Q: What is the target?

A: It is a RelE/StbE mRNA interferase from Planococcaceae, and the site lies around a helix and loop toward its C-terminus. Every structure and outcome here is predicted, with no binding measurements behind it.

Q: The target sequence is: MTPPKFDVRLDPDALKEYEKLDGSVIQMVNKSIDELEYRAHEVGKVLENKRNVKLHGCKEIKLQSSGIRIIFRITDEIVEVLRVVYVLAVERRSDDFVFKVASKRFKRFHHTKEFSKTLSDLKKWRHPQKDPD

The starting minibinder, with 67 residues, is: HMKTLDEIYDEKLELYAARFEAAKARVRKVIGSLSDEERAAALAYLANLKDRLMKRLDKIEDLIDAQ

The predicted pose of the binder on its target:
């Protein structure tokens, strides 16, 4: 079994969004977030800044069948030798609205001096049914 | 107690996102029975609605940034 390469954490509001997902959608989201633990650097579409949407350095995974978007960022912070992945949103909200949500959450943690302190407020990802041997 | 601009923004963002999703759901229900011209009009309606809602959010963001 390959050990994880990333410490995946969710914004508290992103965790609330995740917790509202129904059972058919949540399994697909679980697989996508689990994959971030190993392949965050290889997956997702790179996002760029737009007017009033500051998402440069962020990525999205779009789950076409459910319409869920997962907005995340690979940060420079390290916890126990693992690079931190910060999940900003898990949301069915389509088009530019999800990006405004993610941008506002990211602005709370945009300043590098405060990022590691704010990072402690994030919720560590734990797959509900994962049983690593 | 008066709401801050941040609180107003969050409330409006949630409201506008829900309004746009509802509009999309209404169009989605009928789009298979629309002519090509009716479909183009429905898509233009959605694009215009989104644009208006986004501009309202942009105005609040500009006020927040000016603080």
């Amino acid at each position: 079994m390959t050990p994880p390469k990333f410490d995946v954490r969710l914004d508290p509001d992103a965790l609330k969004e995740y917790e509202k997902l129904d059972g058919s959608v949540i399994q697909m989201v679980n697989k996508s977030i689990d994959e971030l633990e190993y392949r965050a650097h290889e997956v997702g579409k790179v996002l760029e800044n737009k007017r009033n949407v500051k998402l440069h350095g962020c990525k999205e995974i779009k789950l076409q069948s459910s319409g869920i978007r997962i907005i995340f960022r690979i940060t420079d912070e390290i916890v126990e030798v693992l690079r931190v992945v910060y999940v900003l949103a898990v949301e069915r909200r389509s088009d530019d609205f999800v990006f405004k949500v993610a941008s506002k959450r990211f602005k709370r943690f945009h300043h590098t001096k405060e990022f590691s302190k704010t990072l402690s407020d994030l919720k560590k990802w734990r797959h509900p049914q994962k049983d690593p041997d | 107690h008066m709401k801050t601009l941040d609180e107003i923004y969050d409330e409006k963002l949630e409201l506008y996102a829900a309004r746009f999703e509802a509009a999309k759901a209404r169009v989605r229900k009928v789009i298979g029975s629309l002519s090509d011209e009716e479909r183009a009009a429905a898509l233009a309606y959605l694009a215009n609605l989104k644009d208006r809602l986004m501009k309202r959010l942009d105005k609040i963001e500009d006020l927040i940034d000016a603080q």

How do they meet?

A: Two binder helices flank the target's Phe97, with salt bridges around them. Below, edited residues are the binder's, and the residues they touch are the target's.

Q: The first mutant has Tyr9→Phe and Met54→Phe. Tyr9 rests against Lys104, and Met54 against Asp96, Phe97 and Lys100. What happens?

A: It comes out behind the start in the prediction, with no reliable placement. A rigid ring may fit poorly at 54, or Tyr9's hydroxyl may matter.

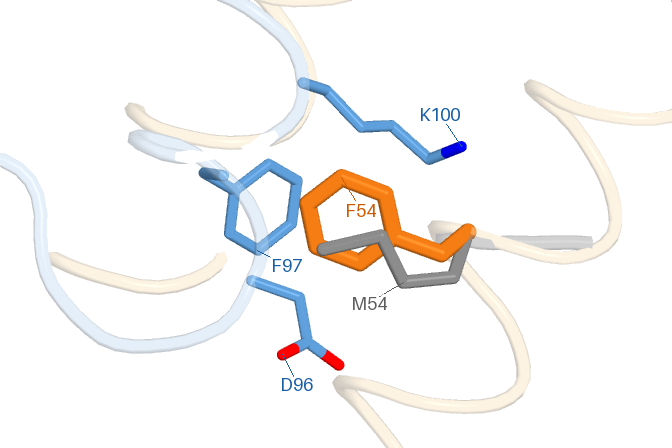
Met54→Phe on the earlier pose near Asp96, Phe97 and Lys100, with the old side chain gray, the new orange and target residues blue. Each close-up shows one of several predicted models, with close polar atoms joined by dashes; the text goes by what most predictions agree on, which may be fewer bonds.

Q: What about Phe20→Thr and Lys50→Asn? Both old residues touch Asp95, and Phe20 also meets Phe97.

A: In the prediction this too comes out behind, and its position is uncertain. Threonine probably covers Phe97 less well, though either edit could be responsible.

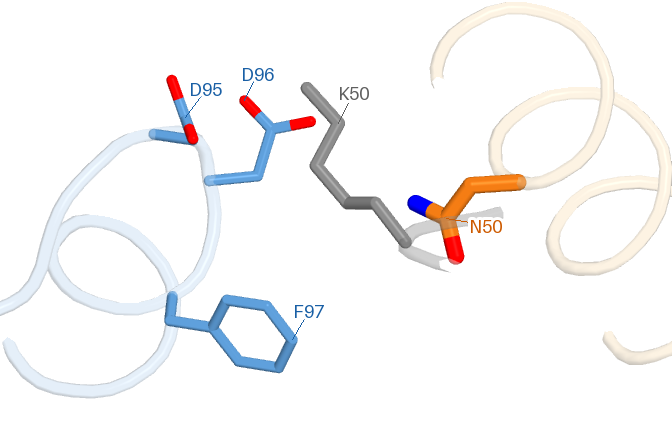
Lys50→Asn on the earlier pose, near Asp95, Asp96 and Phe97.

Q: And Lys24→His with Lys50→Glu? Lys24 hydrogen-bonds to Ser94 and pairs with Asp95, which Lys50 also touches.

A: This mutant comes out far ahead in the prediction and becomes the best design so far. The binder shifts: His24 lies against Val87 and Leu88 and hydrogen-bonds to Leu88's backbone, while Glu50 bridges to Arg92 and touches Phe97, despite the like charge of nearby Asp96. The binder's Glu14 replaces its Asp6 and Asp10 as Lys104's partner. Gripping more of the loop plausibly helps.

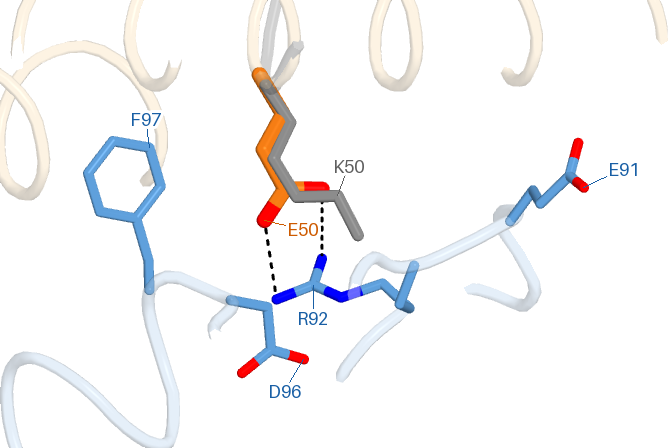
Lys50→Glu near Glu91, Arg92, Asp96 and Phe97, with the old binder laid onto the new pose.

Q: From there, take Glu50→Tyr and Met54→Lys. Glu50 pairs with Arg92, and Met54 now lies against Arg93, Asp96, Phe97 and Lys100.

A: The prediction has it coming out far behind, without a dependable pose. Tyrosine gives up the salt bridge, and lysine likely brings an unwelcome charge beside Arg93 and Lys100.

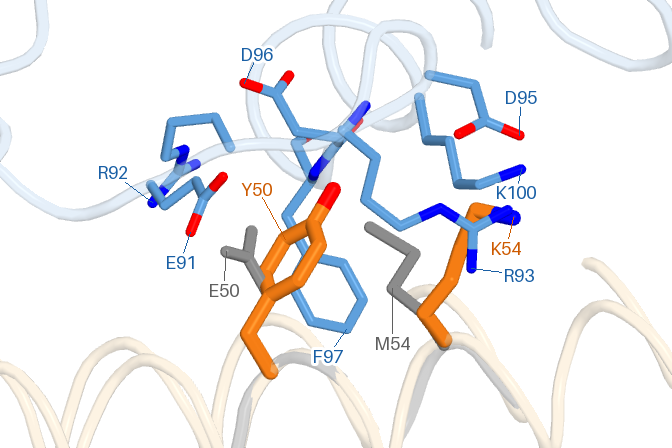
Glu50→Tyr and Met54→Lys on the earlier pose, near Arg92, Arg93, Phe97 and Lys100.

Q: How about Val27→Ile and Met54→Leu? Val27 touches Leu88, and Met54 has those same four neighbors.

A: Together they come out ahead in the prediction, and both are kept. Leu54 retains all four neighbors, while Ile27 only grazes Leu88. The contacts don't explain the gain, although leucine is less flexible than methionine and may settle more easily.

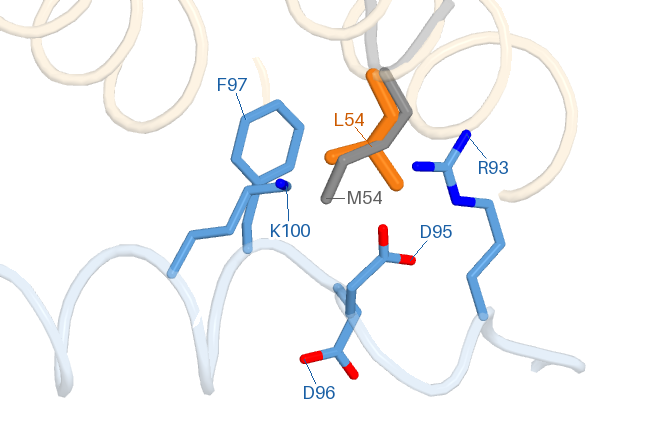
Met54→Leu among Arg93, Asp95, Asp96, Phe97 and Lys100.

Q: Consider His24→Lys and Glu61→Asp. His24 holds Val87 and Leu88, while Glu61 bridges to Arg51 and Lys100 and hydrogen-bonds to Asn52.

A: Against the best design so far, this comes out far behind in the prediction. No clear pose emerges. Aspartate may be too short to reach all three partners, and lysine may lose the hold on the loop.

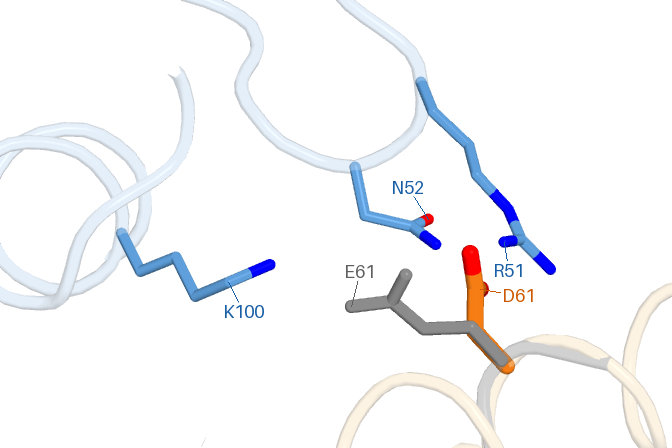
Glu61→Asp on the earlier pose, near Arg51, Asn52 and Lys100.

Q: What do Glu50→Phe and Asp62→Glu do? The old residues pair with Arg92 and Arg51, respectively.

A: They come out far behind in the prediction, leaving the placement unresolved. Position 62 keeps its charge, so losing the acid at 50 is the likelier cause, though the longer glutamate could also fit badly.

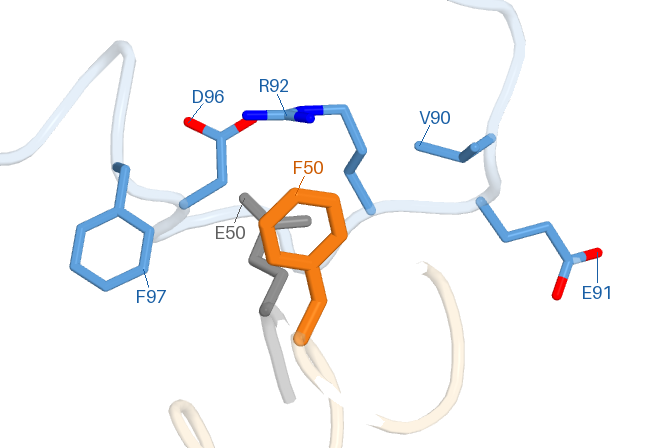
Glu50→Phe on the earlier pose, near Arg92, Asp96 and Phe97.

Q: Suppose Glu50→Leu accompanies Leu54→Met. Both old residues touch Phe97, and Glu50 also pairs with Arg92.

A: Far behind is where this comes out in the prediction, again with no trustworthy pose. Methionine served at 54 in earlier designs, which points toward position 50: a hydrophobic group seems a poor substitute for the acid.

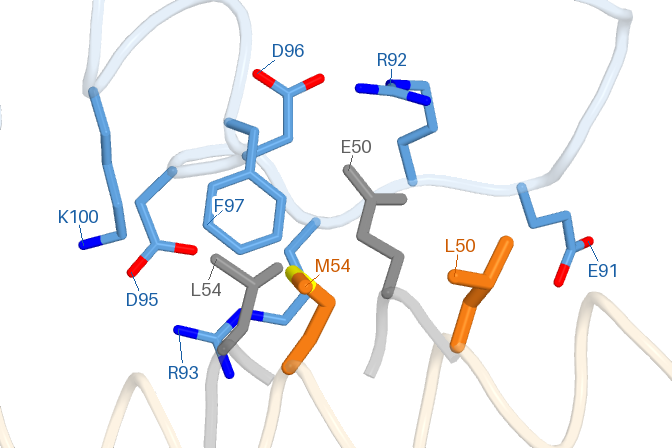
Leu54→Met and Glu50→Leu on the earlier pose, near Arg92, Asp96, Phe97 and Lys100.

Q: And Glu14→Phe with His24→Gln? Glu14 bridges to Lys104, and His24 bonds to Leu88's backbone.

A: The mutant comes out ahead in the prediction and is now the best design so far. Phe14 lies on Val101 and Lys104, and Gln24 hydrogen-bonds to the backbone of both Leu88 and Ala89. The binder's Tyr9 and Asp10 regain Lys104, and its Phe20 reaches Ala89. Extra nonpolar cover and the second backbone bond may each contribute.

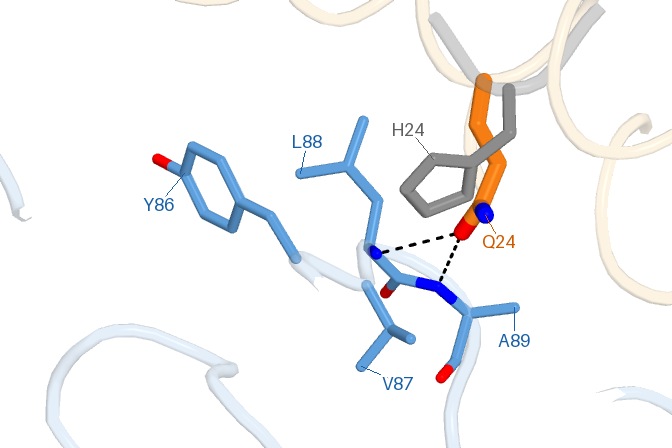
His24→Gln beside Tyr86, Val87, Leu88 and Ala89.

Q: What of Phe20→Lys and Ala47→Phe? Phe20 sits against Ala89 and Phe97, and Ala47 against Arg92.

A: In the prediction they come out far behind, and the binder finds no definite position. Lysine puts a charge on a nonpolar patch, and a ring at 47 may crowd Arg92.

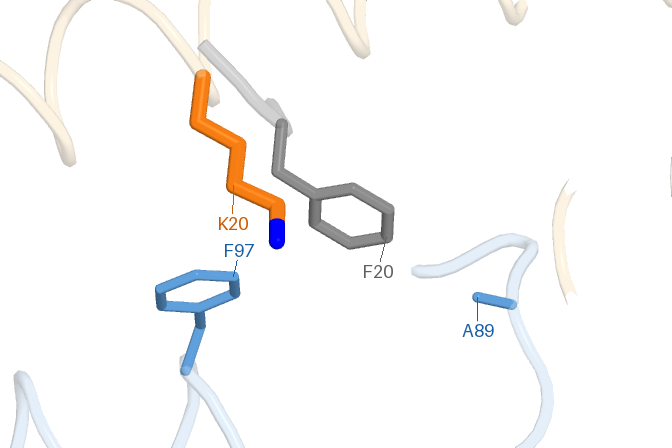
Phe20→Lys on the earlier pose, near Ala89 and Phe97.

Q: Take Ile27→Tyr and Leu54→Lys. Ile27 now rests on Leu88, and Leu54 on Arg93, Asp96, Phe97 and Lys100.

A: This pair comes out far behind in the prediction, with the docking uncertain. Both mutants carrying Lys54 fare badly, suggesting that the spot prefers an uncharged chain, but tyrosine's bulk could also hurt.

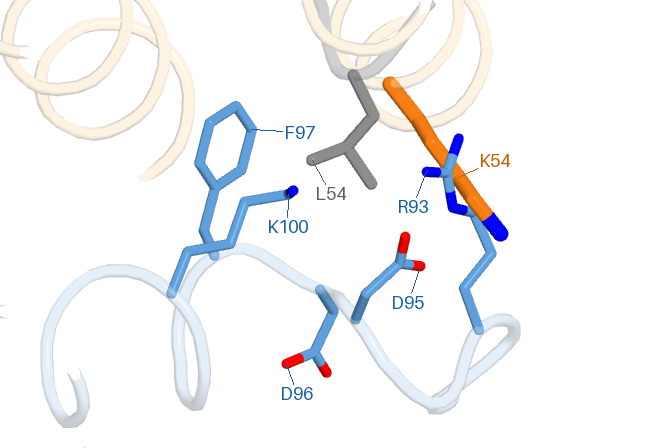
Leu54→Lys on the earlier pose, near Arg93, Asp96, Phe97 and Lys100.

Q: How do Ala17→Lys and Asp65→Glu fare? Ala17 touches Phe97, and Asp65 pairs with Arg51.

A: The prediction sees them come out far behind and offers no firm pose. Position 65 stays acidic, so the likelier problem is a long, charged chain where alanine fits close to Phe97.

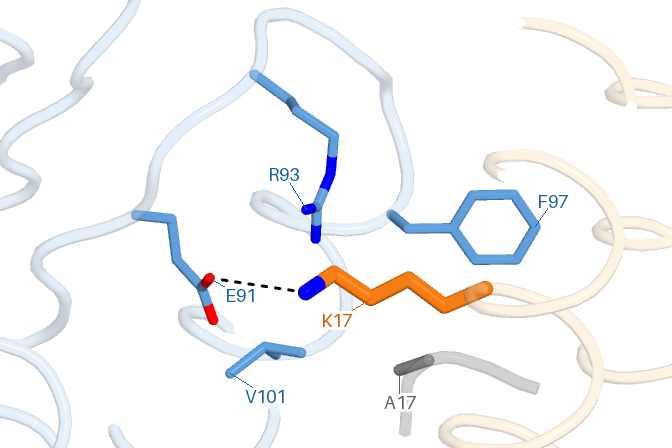
Ala17→Lys near Glu91, Arg93, Phe97 and Val101.

Q: And Gln24→Val with Leu53→Phe? Gln24 bonds to the backbone of Leu88 and Ala89, and Leu53 touches Phe97.

A: That mutant comes out behind in the prediction. Phe53 still meets Phe97 and Val24 touches Leu88, but the backbone bonds are gone, which probably costs something. The binder's Glu21 gains a bridge to Arg83, while its Phe20 loses Ala89 and its Leu57 loses Lys100.

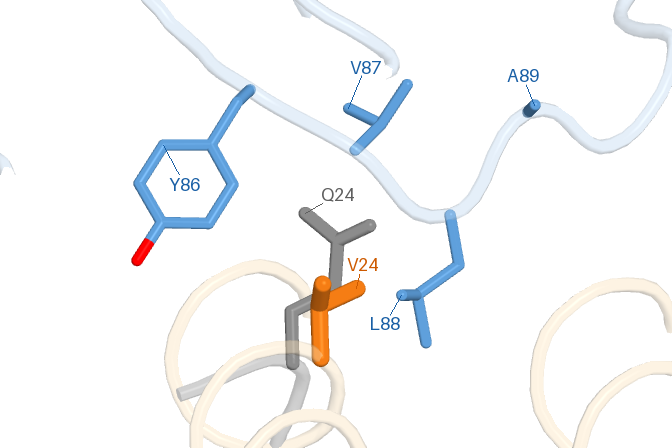
Gln24→Val beside Tyr86, Val87, Leu88 and Ala89.

Q: What about Phe20→Lys with Gln24→Phe? Phe20 covers Ala89 and Phe97, and Gln24 holds the loop backbone.

A: These come out far behind in the prediction. The binder docks differently, with both new residues against the target's Glu42 and Lys20 bonding to its backbone. Removing two neighboring anchors likely undoes the earlier arrangement.

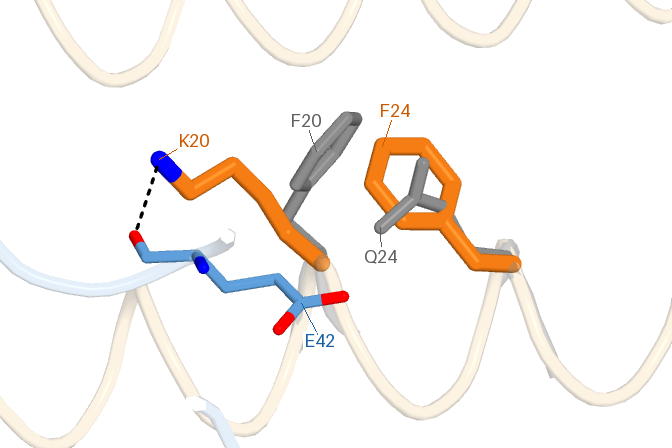
Gln24→Phe and Phe20→Lys near Glu42, with the old binder laid onto the new pose.

Q: Consider Leu13→Asp and Asp58→Asn. Leu13 lies against Phe97, Lys100 and Lys104, while Asp58 pairs with Arg93, close to Asp95.

A: Coming out far behind in the prediction, this mutant lacks a convincing pose. Aspartate probably cannot replace leucine's nonpolar packing, even near lysines, and asparagine forfeits a salt bridge.

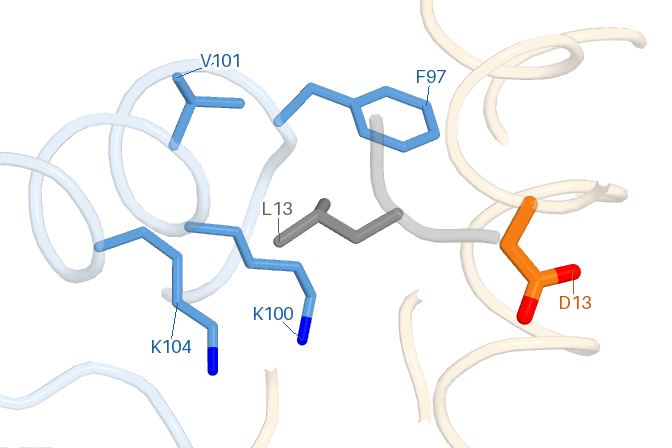
Leu13→Asp on the earlier pose, near Phe97, Lys100, Val101 and Lys104.

Q: How about Gln24→Trp and Asp62→Tyr? Gln24 bonds to Leu88 and Ala89, and Asp62 pairs with Arg51.

A: It comes out far behind in the prediction. The binder shifts, neither ring finds a lasting contact, and its Phe20, Ile27 and Arg28 lose their hold on Ala89, Leu88 and Tyr86. Large rings seem unable to stand in for these polar links.

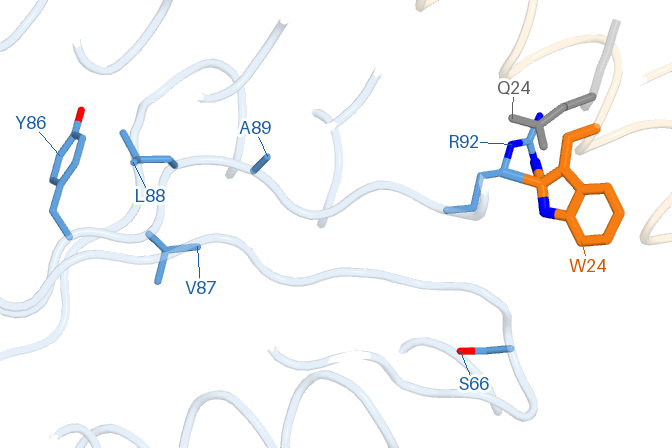
Gln24→Trp near Tyr86, Val87, Leu88, Ala89 and Arg92.

Q: And Arg28→Glu with Ala47→Ile? Arg28 lies against Tyr86 and bonds to its backbone, and Ala47 touches Arg92.

A: In the prediction the pair comes out far behind. The pose moves, neither new residue touches the target consistently, and contacts with Leu88 and Ala89 are lost. Glutamate cannot donate arginine's hydrogen bond, and isoleucine may be too bulky at 47.

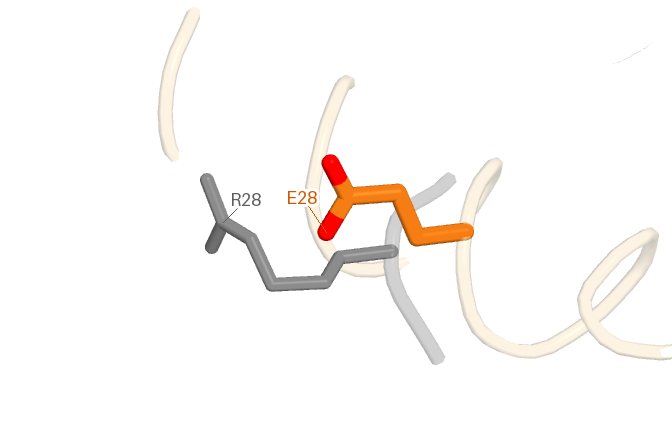
Arg28→Glu, with the old binder laid onto the new pose and no target residue near enough to draw.

Q: Which design is best overall?

A: The one carrying Glu14→Phe, Lys24→Gln, Val27→Ile, Lys50→Glu and Met54→Leu. It comes out far ahead of the start in the prediction, with a confidently modelled interface.

Its sequence is: HMKTLDEIYDEKLFLYAARFEAAQARIRKVIGSLSDEERAAALAYLANLEDRLLKRLDKIEDLIDAQ

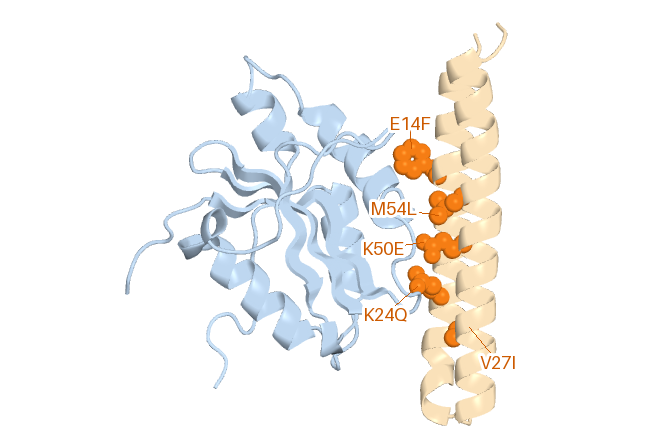
The final complex, with the target pale blue, the binder pale orange and side chains that differ from the start as orange spheres.

Q: What does this target want from a binder?

A: The edits came in pairs, so individual preferences are inferred. The predictions favor nonpolar cover for the target's Phe97, from the binder's Leu13, Tyr16, Ala17, Phe20, Leu53, Leu54 and Leu57, with Phe14 over Val101. Along the target's Tyr86 to Ala89, they favor backbone hydrogen bonds from Gln24 and Arg28, and aliphatic chains such as Ile27 around Leu88.

They also favor acids facing the target's basic residues: Asp10 at Lys104, Asp58 at Arg93, Glu61 at Lys100, and Glu61, Asp62 and Asp65 at Arg51. Glutamate is the preferred choice among those tried at 50, although its bridge to Arg92 is absent from the final model.

The changes to avoid, by these predictions, are charges at binder positions 13, 17, 20 and 54, bulk at 47, hydrophobic replacements at 24 and 50, and giving up Arg28.